Engineer: The target is a bacterial aldo/keto reductase: MQYTTLGRTGLAVSRLAFGAMTFTSGDRSIGSIYKTDADVADALVGEALDAGVNFFDTADAYASGQSETILGQVLKARRNEVVIASKVGFRTGTPLGQAGLSRRHILWSVEQSLKRIATDWIDVYIVHKEDPFTPIEETLSALDAVVRAGKVRYIGFSNWSAWKVAAALEIQKANGLALSRTDRCTTRCSVATSSATWFQ

The starting design is a nanobody: QVQLVESGGGLVQAEGSLRLSCLVSGDIFGIIAIGWYRQAPGKQREFVARISSRGRTKYADSVRGRFTISKDNSKKTLYLQMGSLQPEDTAVYYCRLIAEDTYWGQGTQVTVSS

Predicted structure:
């Protein structure tokens, strides 16, 4: 296995990443996304760990939180040996405010993610999409708060326009906020999403 | 086209032993995890044991210490050595390549009489 640093951080990560989007505990899958129960997930993660993968990707929206829960269960004994990335921004529930990048939602969502993963911290916390209704300053301030609280180590963006990422970095610098260090999949990490993908 | 063919099932008395085999066609054997599951009448299929591509084993609590999983990569064969068999071990035993896609054998019946 070859290793690199994740974006503009000192995190040593494998060049292959494991994607947990298909992890689910039953018929509660979202749409047509794959089902992977905890027993199969444990076997797949075990193969990834044996191959030297140390970077695991999930999100709060994956399988209504089941992806985070299953990944946390199967990585429990190895938590300190791995890097876990999760995400916020897509809708996770029926209440109107359980989506987007408001301070209220970010602070709530990170707590739910920590509970589901059963861990005290997330290594990389990624904004999963833009929120056109929340001022960028509010989002960045909330991300800084969760970093300073020790709940998240690094933050990043996914699916943001380049000018908005540049603007966010300038706001972070100008206000002494925690800097965003990575875009998802911009760190030369390949993502494997199933056992079939792993062995081809 | 991957095929899994189980064998070695049968009738055995309590405290007896059996060895199950699973022959796997194709080069995927030894590349991913492979294991045994079982289904008793009227119950859901349950995990028994698995072995990873690198030989790491895991067992269900109900069989730990009594069953031993192993494989022979040159013969593309998975084994389950079952000892100290009890009537509760009566089930159809299935071989499975551990992937999201379903790769099951047809099963072999194990019956443990008291």
């Amino acid at each position: 296995m070859q290793y690199t640093t994740l974006g503009r951080t000192g995190l040593a990560v494998s060049r292959l990443a494991f994607g947990a989007m298909t992890f689910t505990s039953g018929d509660r899958s979202i749409g047509s996304i794959y089902k992977t129960d905890a027993d199969v997930a444990d076997a797949l993660v075990g193969e990834a760990l044996d191959a030297g993968v140390n970077f695991f990707d999930t999100a709060d929206a994956y399988a209504s939180g089941q992806s985070e829960t299953i990944l946390g269960q199967v990585l429990k004994a190895r938590r300190n040996e791995v890097v876990i990335a999760s995400k916020v921004g897509f809708r996770t529930g029926t209440p109107l405010g359980q989506a987007g990048l408001s301070r209220r939602h970010i602070l709530w969502s990170v707590e739910q993610s920590l509970k589901r993963i059963a861990t005290d911290w997330i290594d990389v916390y990624i904004v999963h999409k833009e929120d056109p209704f929340t001022p960028i300053e509010e989002t960045l301030s909330a991300l800084d708060a969760v970093v300073r609280a020790g709940k998240v180590r690094y933050i990043g963006f996914s699916n943001w326009s380049a000018w908005k990422v540049a603007a966010a970095l300038e706001i972070q610098k100008a206000n002494g906020l925690a800097l965003s260090r990575t875009d998802r999949c911009t760190t030369r990490c390949s993502v494997a999403t199933s056992s079939a993908t792993w062995f081809q | 086209q991957v095929q899994l063919v189980e064998s070695g099932g049968g009738l055995v008395q309590a405290e007896g032993s059996l060895r199950l085999s699973c022959l796997v066609s194709g080069d995927i054997f030894g590349i991913i995890a492979i294991g045994w599951y079982r289904q008793a009448p009227g119950k859901q299929r349950e995990f028994v044991a698995r072995i990873s591509s690198r030989g790491r084993t895991k067992y269900a609590d109900s069989v730990r210490g009594r069953f031993t999983i192993s494989k022979d990569n040159s013969k593309k064969t998975l084994y389950l050595q079952m000892g100290s068999l009890q009537p509760e071990d009566t089930a159809v035993y299935y071989c499975r390549l551990i992937a999201e896609d379903t790769y099951w054998g047809q099963g072999t019946q194990v019956t443990v009489s008291s």

How does it sit?

Analyst: The structures are predicted, and every verdict on binding is computed from them, not measured. Numbering runs sequentially along each chain, without an antibody scheme.

The nanobody lies against an acidic, helical patch. In CDR2, Arg50 and Lys58 form salt bridges with target Asp42, and Arg56 with target Asp50. Ala33 and Ser53 hydrogen-bond to target Glu47, and framework Tyr37 to target Asp39. In CDR3, Ile98 rests on target Val40 and Ala43. This design is our first reference.

Engineer: The first trial changes isoleucine 32 to valine, serine 53 to arginine and glutamate 100 to tyrosine. Is that an improvement or a regression?

Analyst: A large predicted regression, with no reliable pose. Ser53 in CDR2 and Glu100 in CDR3 hydrogen-bond to target Glu47 and Thr22, respectively. Bulkier replacements may disrupt those bonds, but no mutation can be blamed alone.

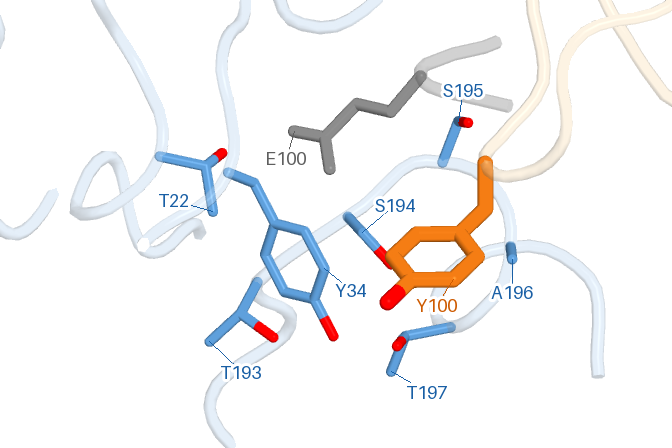
Glutamate 100 to tyrosine on the earlier pose near target Thr22 and Ser194, with the old side chain gray, the new orange and target residues blue. Each close-up shows one of several predicted models, with close polar atoms joined by dashes; the discussion ignores those that don't recur across predictions.

Engineer: Will isoleucine 31 to tyrosine, arginine 56 to histidine and arginine 96 to leucine make it bind worse?

Analyst: Yes, far worse by prediction, and the placement is uncertain. Positions 31 and 96 contribute little direct contact, but a shorter, mostly neutral histidine probably cannot keep Arg56's bridge to target Asp50.

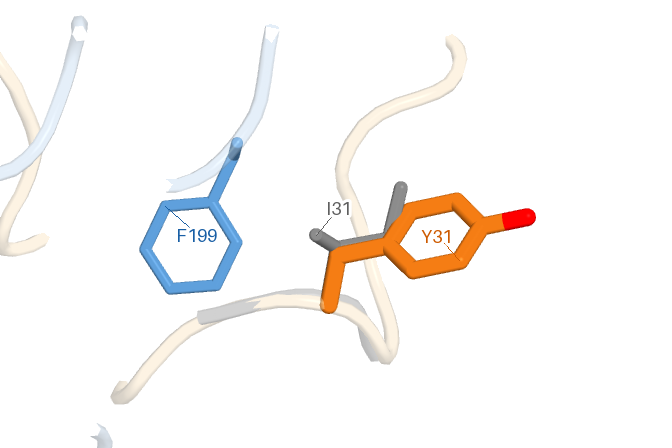
Isoleucine 31 to tyrosine on the earlier pose, near target Phe199.

Engineer: What are arginine 54 to tryptophan, arginine 96 to glutamate and isoleucine 98 to phenylalanine likely to do?

Analyst: Likely diminish binding greatly; no convincing complex emerges. Rings may fit poorly where Arg54 bonds to the backbone of target Asp50 and Ile98 meets the helix. The variant also turns more negative against an acidic surface.

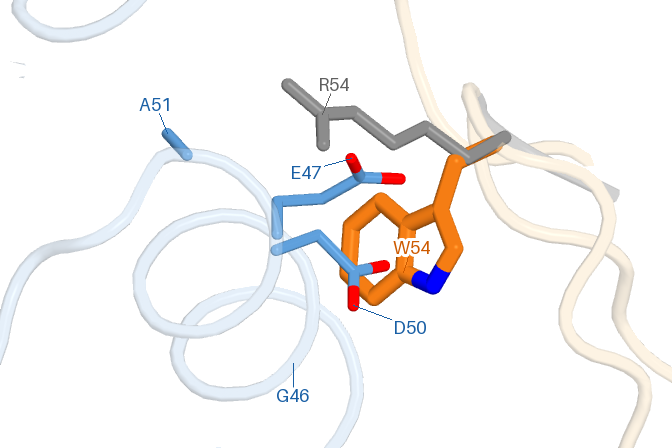
Arginine 54 to tryptophan on the earlier pose, near target Asp50 and Ala51.

Engineer: Is isoleucine 31 to valine, isoleucine 98 to lysine and glutamate 100 to threonine a downgrade?

Analyst: Yes, a steep predicted downgrade, without a trustworthy pose. Lysine brings charge to Ile98's nonpolar contact, and threonine may be too short to reach target Thr22.

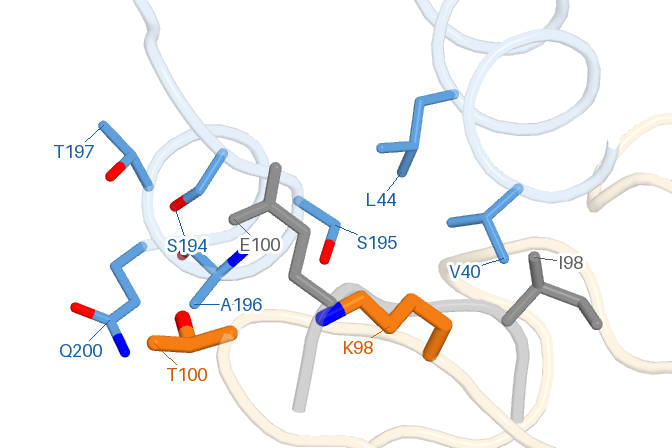
Glutamate 100 to threonine and isoleucine 98 to lysine on the earlier pose, near target Val40, Leu44 and Ser194.

Engineer: Say whether isoleucine 32 to leucine, serine 52 to glycine and arginine 56 to glutamate raise binding.

Analyst: They don't; predicted binding falls sharply and the pose is unresolved. Ile32 rests on target Phe199, and Ser52 only grazes the helix. My suspect is Glu56, which would repel target Asp50, despite target Arg78 nearby.

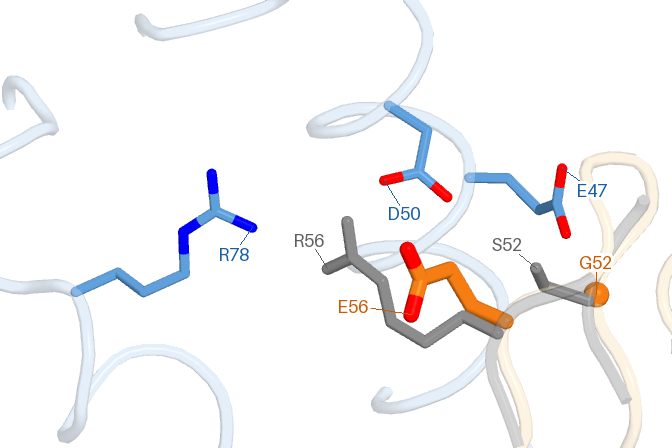
Arginine 56 to glutamate and serine 52 to glycine, with target Glu47, Asp50 and Arg78.

Engineer: Next come isoleucine 31 to valine, serine 52 to arginine and serine 53 to leucine. Improvement or regression?

Analyst: Neither; it is predicted on par, so the reference stays. The pose shifts. Arg52 bridges target Glu47 and Asp50, while Val31 and Leu53 settle against target Trp198. However, positions 33 and 53 lose their hydrogen bonds to target Glu47. The gains and losses seem to cancel.

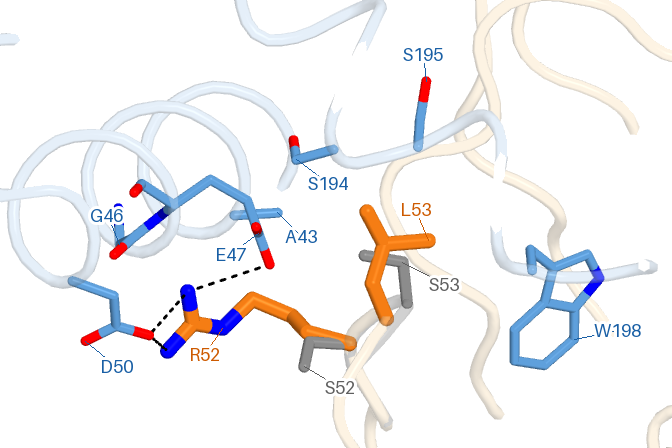
Serine 52 to arginine and serine 53 to leucine, with the old binder laid onto the new pose, near target Glu47, Asp50 and Trp198.

Engineer: Will isoleucine 32 to tyrosine, arginine 54 to histidine and alanine 99 to phenylalanine bind worse?

Analyst: Yes, much worse in the model, which finds no dependable pose. Each CDR gains a ring. Ala99 just brushes target Val40 and Ser195, and phenylalanine may crowd that space.

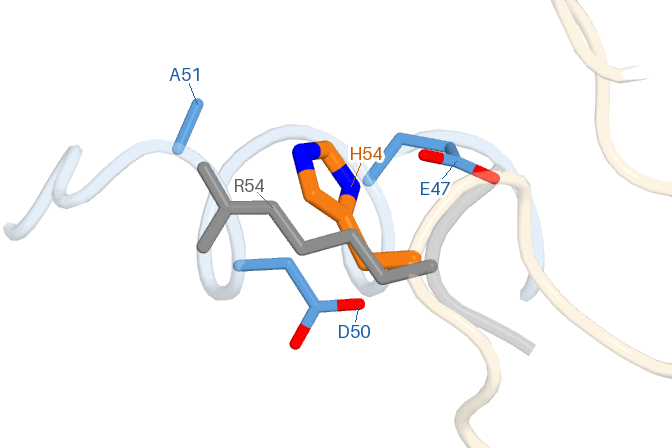
Arginine 54 to histidine, with target Glu47, Asp50 and Ala51.

Engineer: What about arginine 50 to glycine, serine 52 to asparagine and serine 53 to glycine?

Analyst: They likely diminish binding severely, leaving the docking uncertain. The glycines remove the side chains that bond to target Asp42 and Glu47, and may also loosen CDR2.

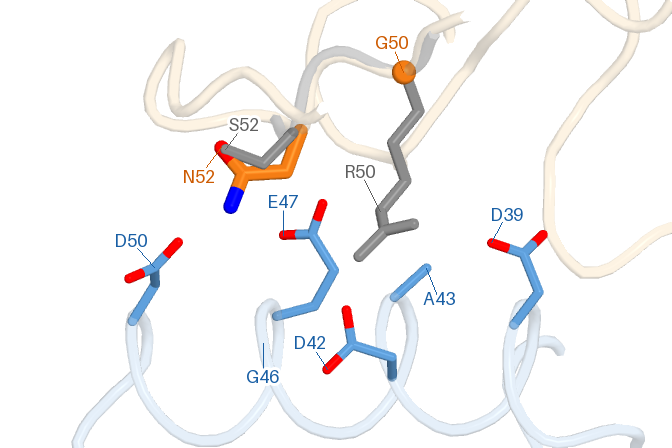
Arginine 50 to glycine and serine 52 to asparagine on the earlier pose, near target Asp42, Glu47 and Asp50.

Engineer: Should serine 52 to alanine, arginine 54 to lysine and glutamate 100 to glutamine count as a downgrade?

Analyst: No, a predicted upgrade, and it becomes the reference. Ala52 stays marginal, and Lys54 keeps the bond to target Asp50's backbone. Gln100 still touches target Ser194 but loses its hydrogen bonds, as Tyr37 does with target Asp39. The contacts don't explain the gain, though shedding a negative charge may help.

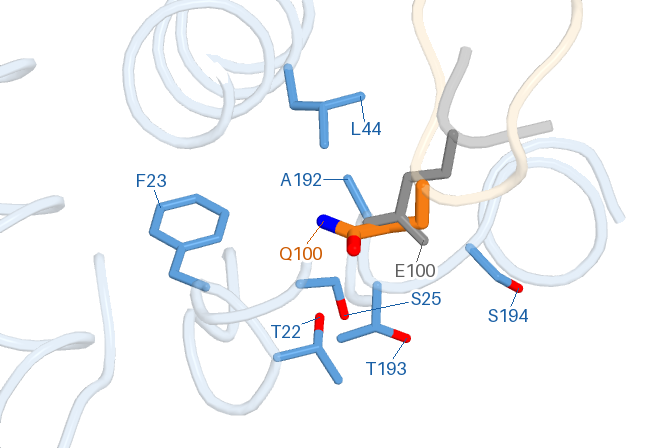
Glutamate 100 to glutamine, with target Thr22, Leu44 and Ser194.

Engineer: Do isoleucine 32 to leucine, isoleucine 98 to glycine and tyrosine 103 to threonine raise binding?

Analyst: They don't; the prediction drops heavily, with no credible pose. Positions 32 and 103 offer little contact here, whereas glycine removes Ile98's grip on target Val40 and Ala43, a plausible cause.

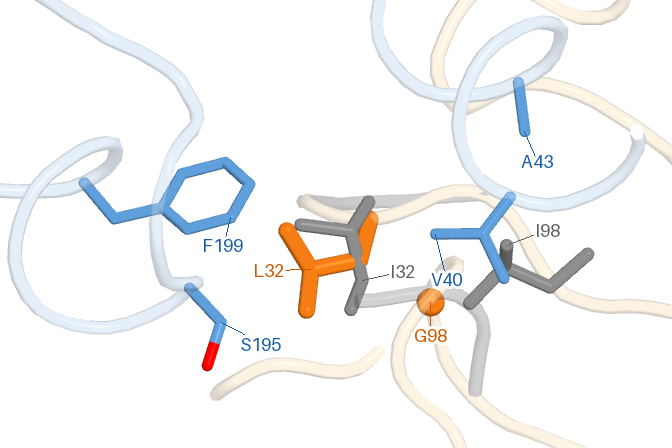
Isoleucine 32 to leucine and isoleucine 98 to glycine on the earlier pose, near target Val40, Ala43 and Phe199.

Engineer: In CDR1, are isoleucine 31 to lysine, isoleucine 32 to valine and alanine 33 to threonine an improvement or a regression?

Analyst: A predicted improvement, and all three carry forward. Lys31 and Val32 remain peripheral. Thr33 keeps alanine's backbone bond to target Glu47, adds a hydroxyl bond to it and nestles against target Ala43. Target Asp39 regains Tyr37 and picks up a bridge from Arg50. Threonine is the likeliest contributor, though it isn't tested alone.

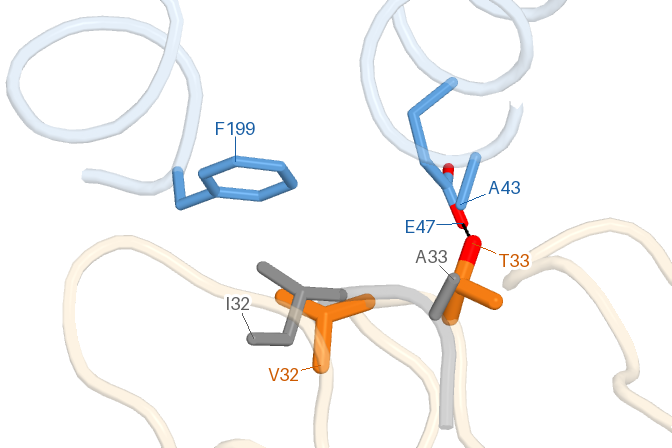
Alanine 33 to threonine and isoleucine 32 to valine, with target Ala43, Glu47 and Phe199.

Engineer: Will arginine 50 to lysine, alanine 99 to threonine and aspartate 101 to glycine bind worse?

Analyst: No, better by prediction, giving a new reference. Lys50 keeps the bridge to target Asp42 but not Asp39, and Lys54 loses its hydrogen bond. Thr99 only skims the target, and position 101 has no steady contact either way. Their neighbor Gln100 now bonds to target Thr22 and leans on target Leu44, so CDR3 may be better seated.

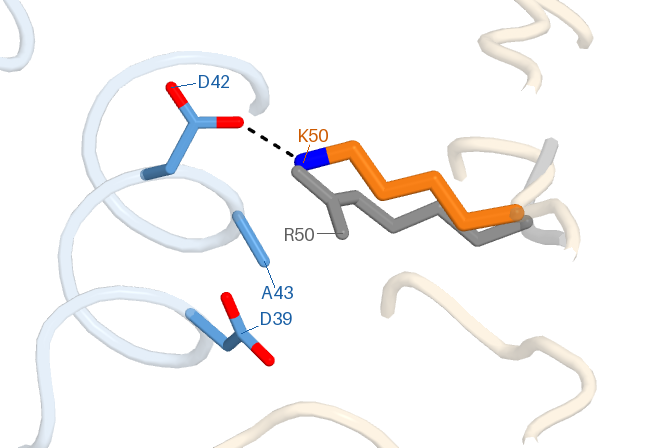
Arginine 50 to lysine, with target Asp39, Asp42 and Ala43.

Engineer: What are valine 32 to lysine, lysine 54 to asparagine and threonine 99 to methionine likely to do?

Analyst: Likely weaken binding greatly, with no settled pose. All three original residues touch the target only lightly, so contacts give no clear explanation.

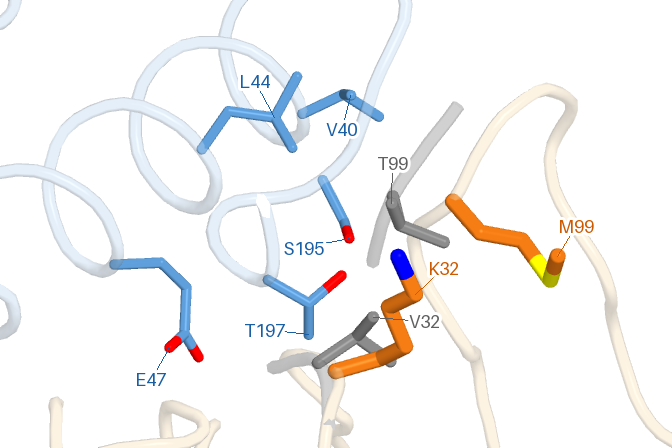
Valine 32 to lysine and threonine 99 to methionine on the earlier pose, near target Val40, Leu44 and Glu47.

Engineer: Is alanine 52 to lysine, glutamine 100 to arginine and glycine 101 to threonine a downgrade?

Analyst: Yes, a large computed downgrade, and the placement is doubtful. Position 52 accepted arginine earlier, so I lean toward CDR3: Arg100 may not fit glutamine's place by target Thr22 and Leu44.

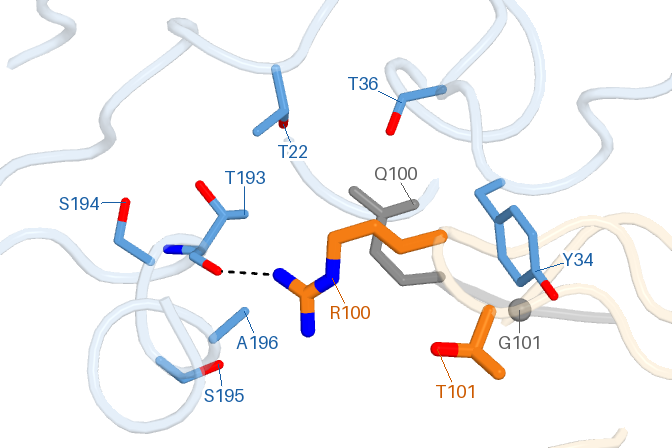
Glutamine 100 to arginine and glycine 101 to threonine, with target Thr22, Tyr34 and Ser194.

Engineer: Say whether serine 53 to tyrosine, arginine 56 to tyrosine and glutamine 100 to asparagine raise binding.

Analyst: They don't; predicted binding is far lower, with no reliable complex. Tyrosine cannot reproduce Arg56's bridge to target Asp50 and may not fit Ser53's place at target Glu47. Asparagine may fall short of target Thr22.

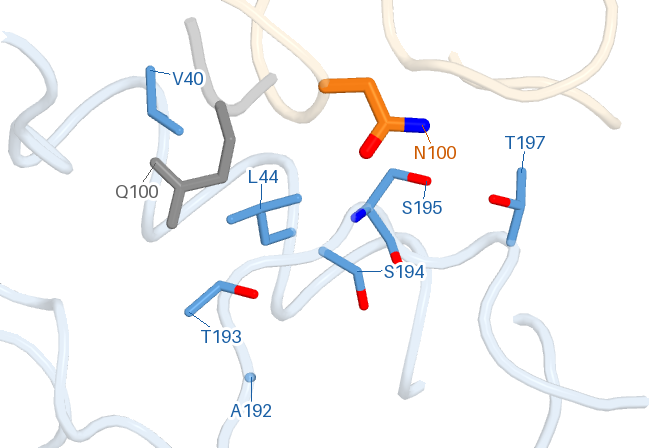
Glutamine 100 to asparagine on the earlier pose, near target Val40, Leu44 and Ser194.

Engineer: Which design is best overall?

Analyst: The one from trial 12, which also carries the mutations of trials 9 and 11. It is predicted to bind far better than the start, with moderate confidence in the interface.

Its sequence is: QVQLVESGGGLVQAEGSLRLSCLVSGDIFGKVTIGWYRQAPGKQREFVAKIASKGRTKYADSVRGRFTISKDNSKKTLYLQMGSLQPEDTAVYYCRLITQGTYWGQGTQVTVSS

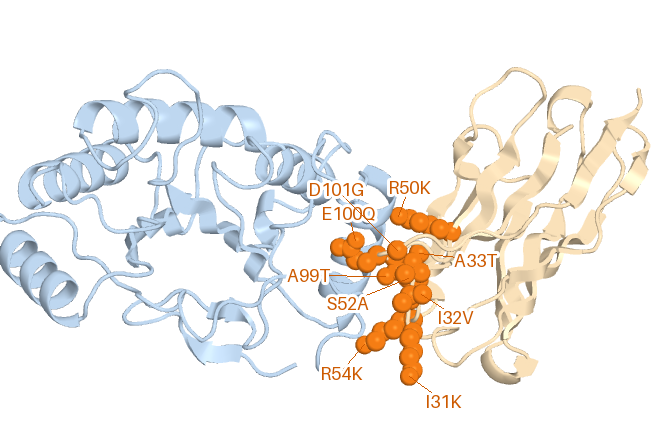
The final complex, target pale blue and binder pale orange, with side chains that differ from the start as orange spheres.

Engineer: So what does this target want?

Analyst: The predictions favor positive side chains at binder positions 50 and 56, facing target Asp42 and Asp50. They favor small hydroxyl residues at 33 and 53 for target Glu47, and Tyr37 for target Asp39. Position 98 suits a branched nonpolar residue against target Val40 and Ala43, and 100 suits glutamine by target Thr22 and Leu44.

They disfavor added acids, new aromatic rings in the loops, and glycine at contact positions 50, 53 and 98. Since the mutations all come in groups, these preferences remain inferences.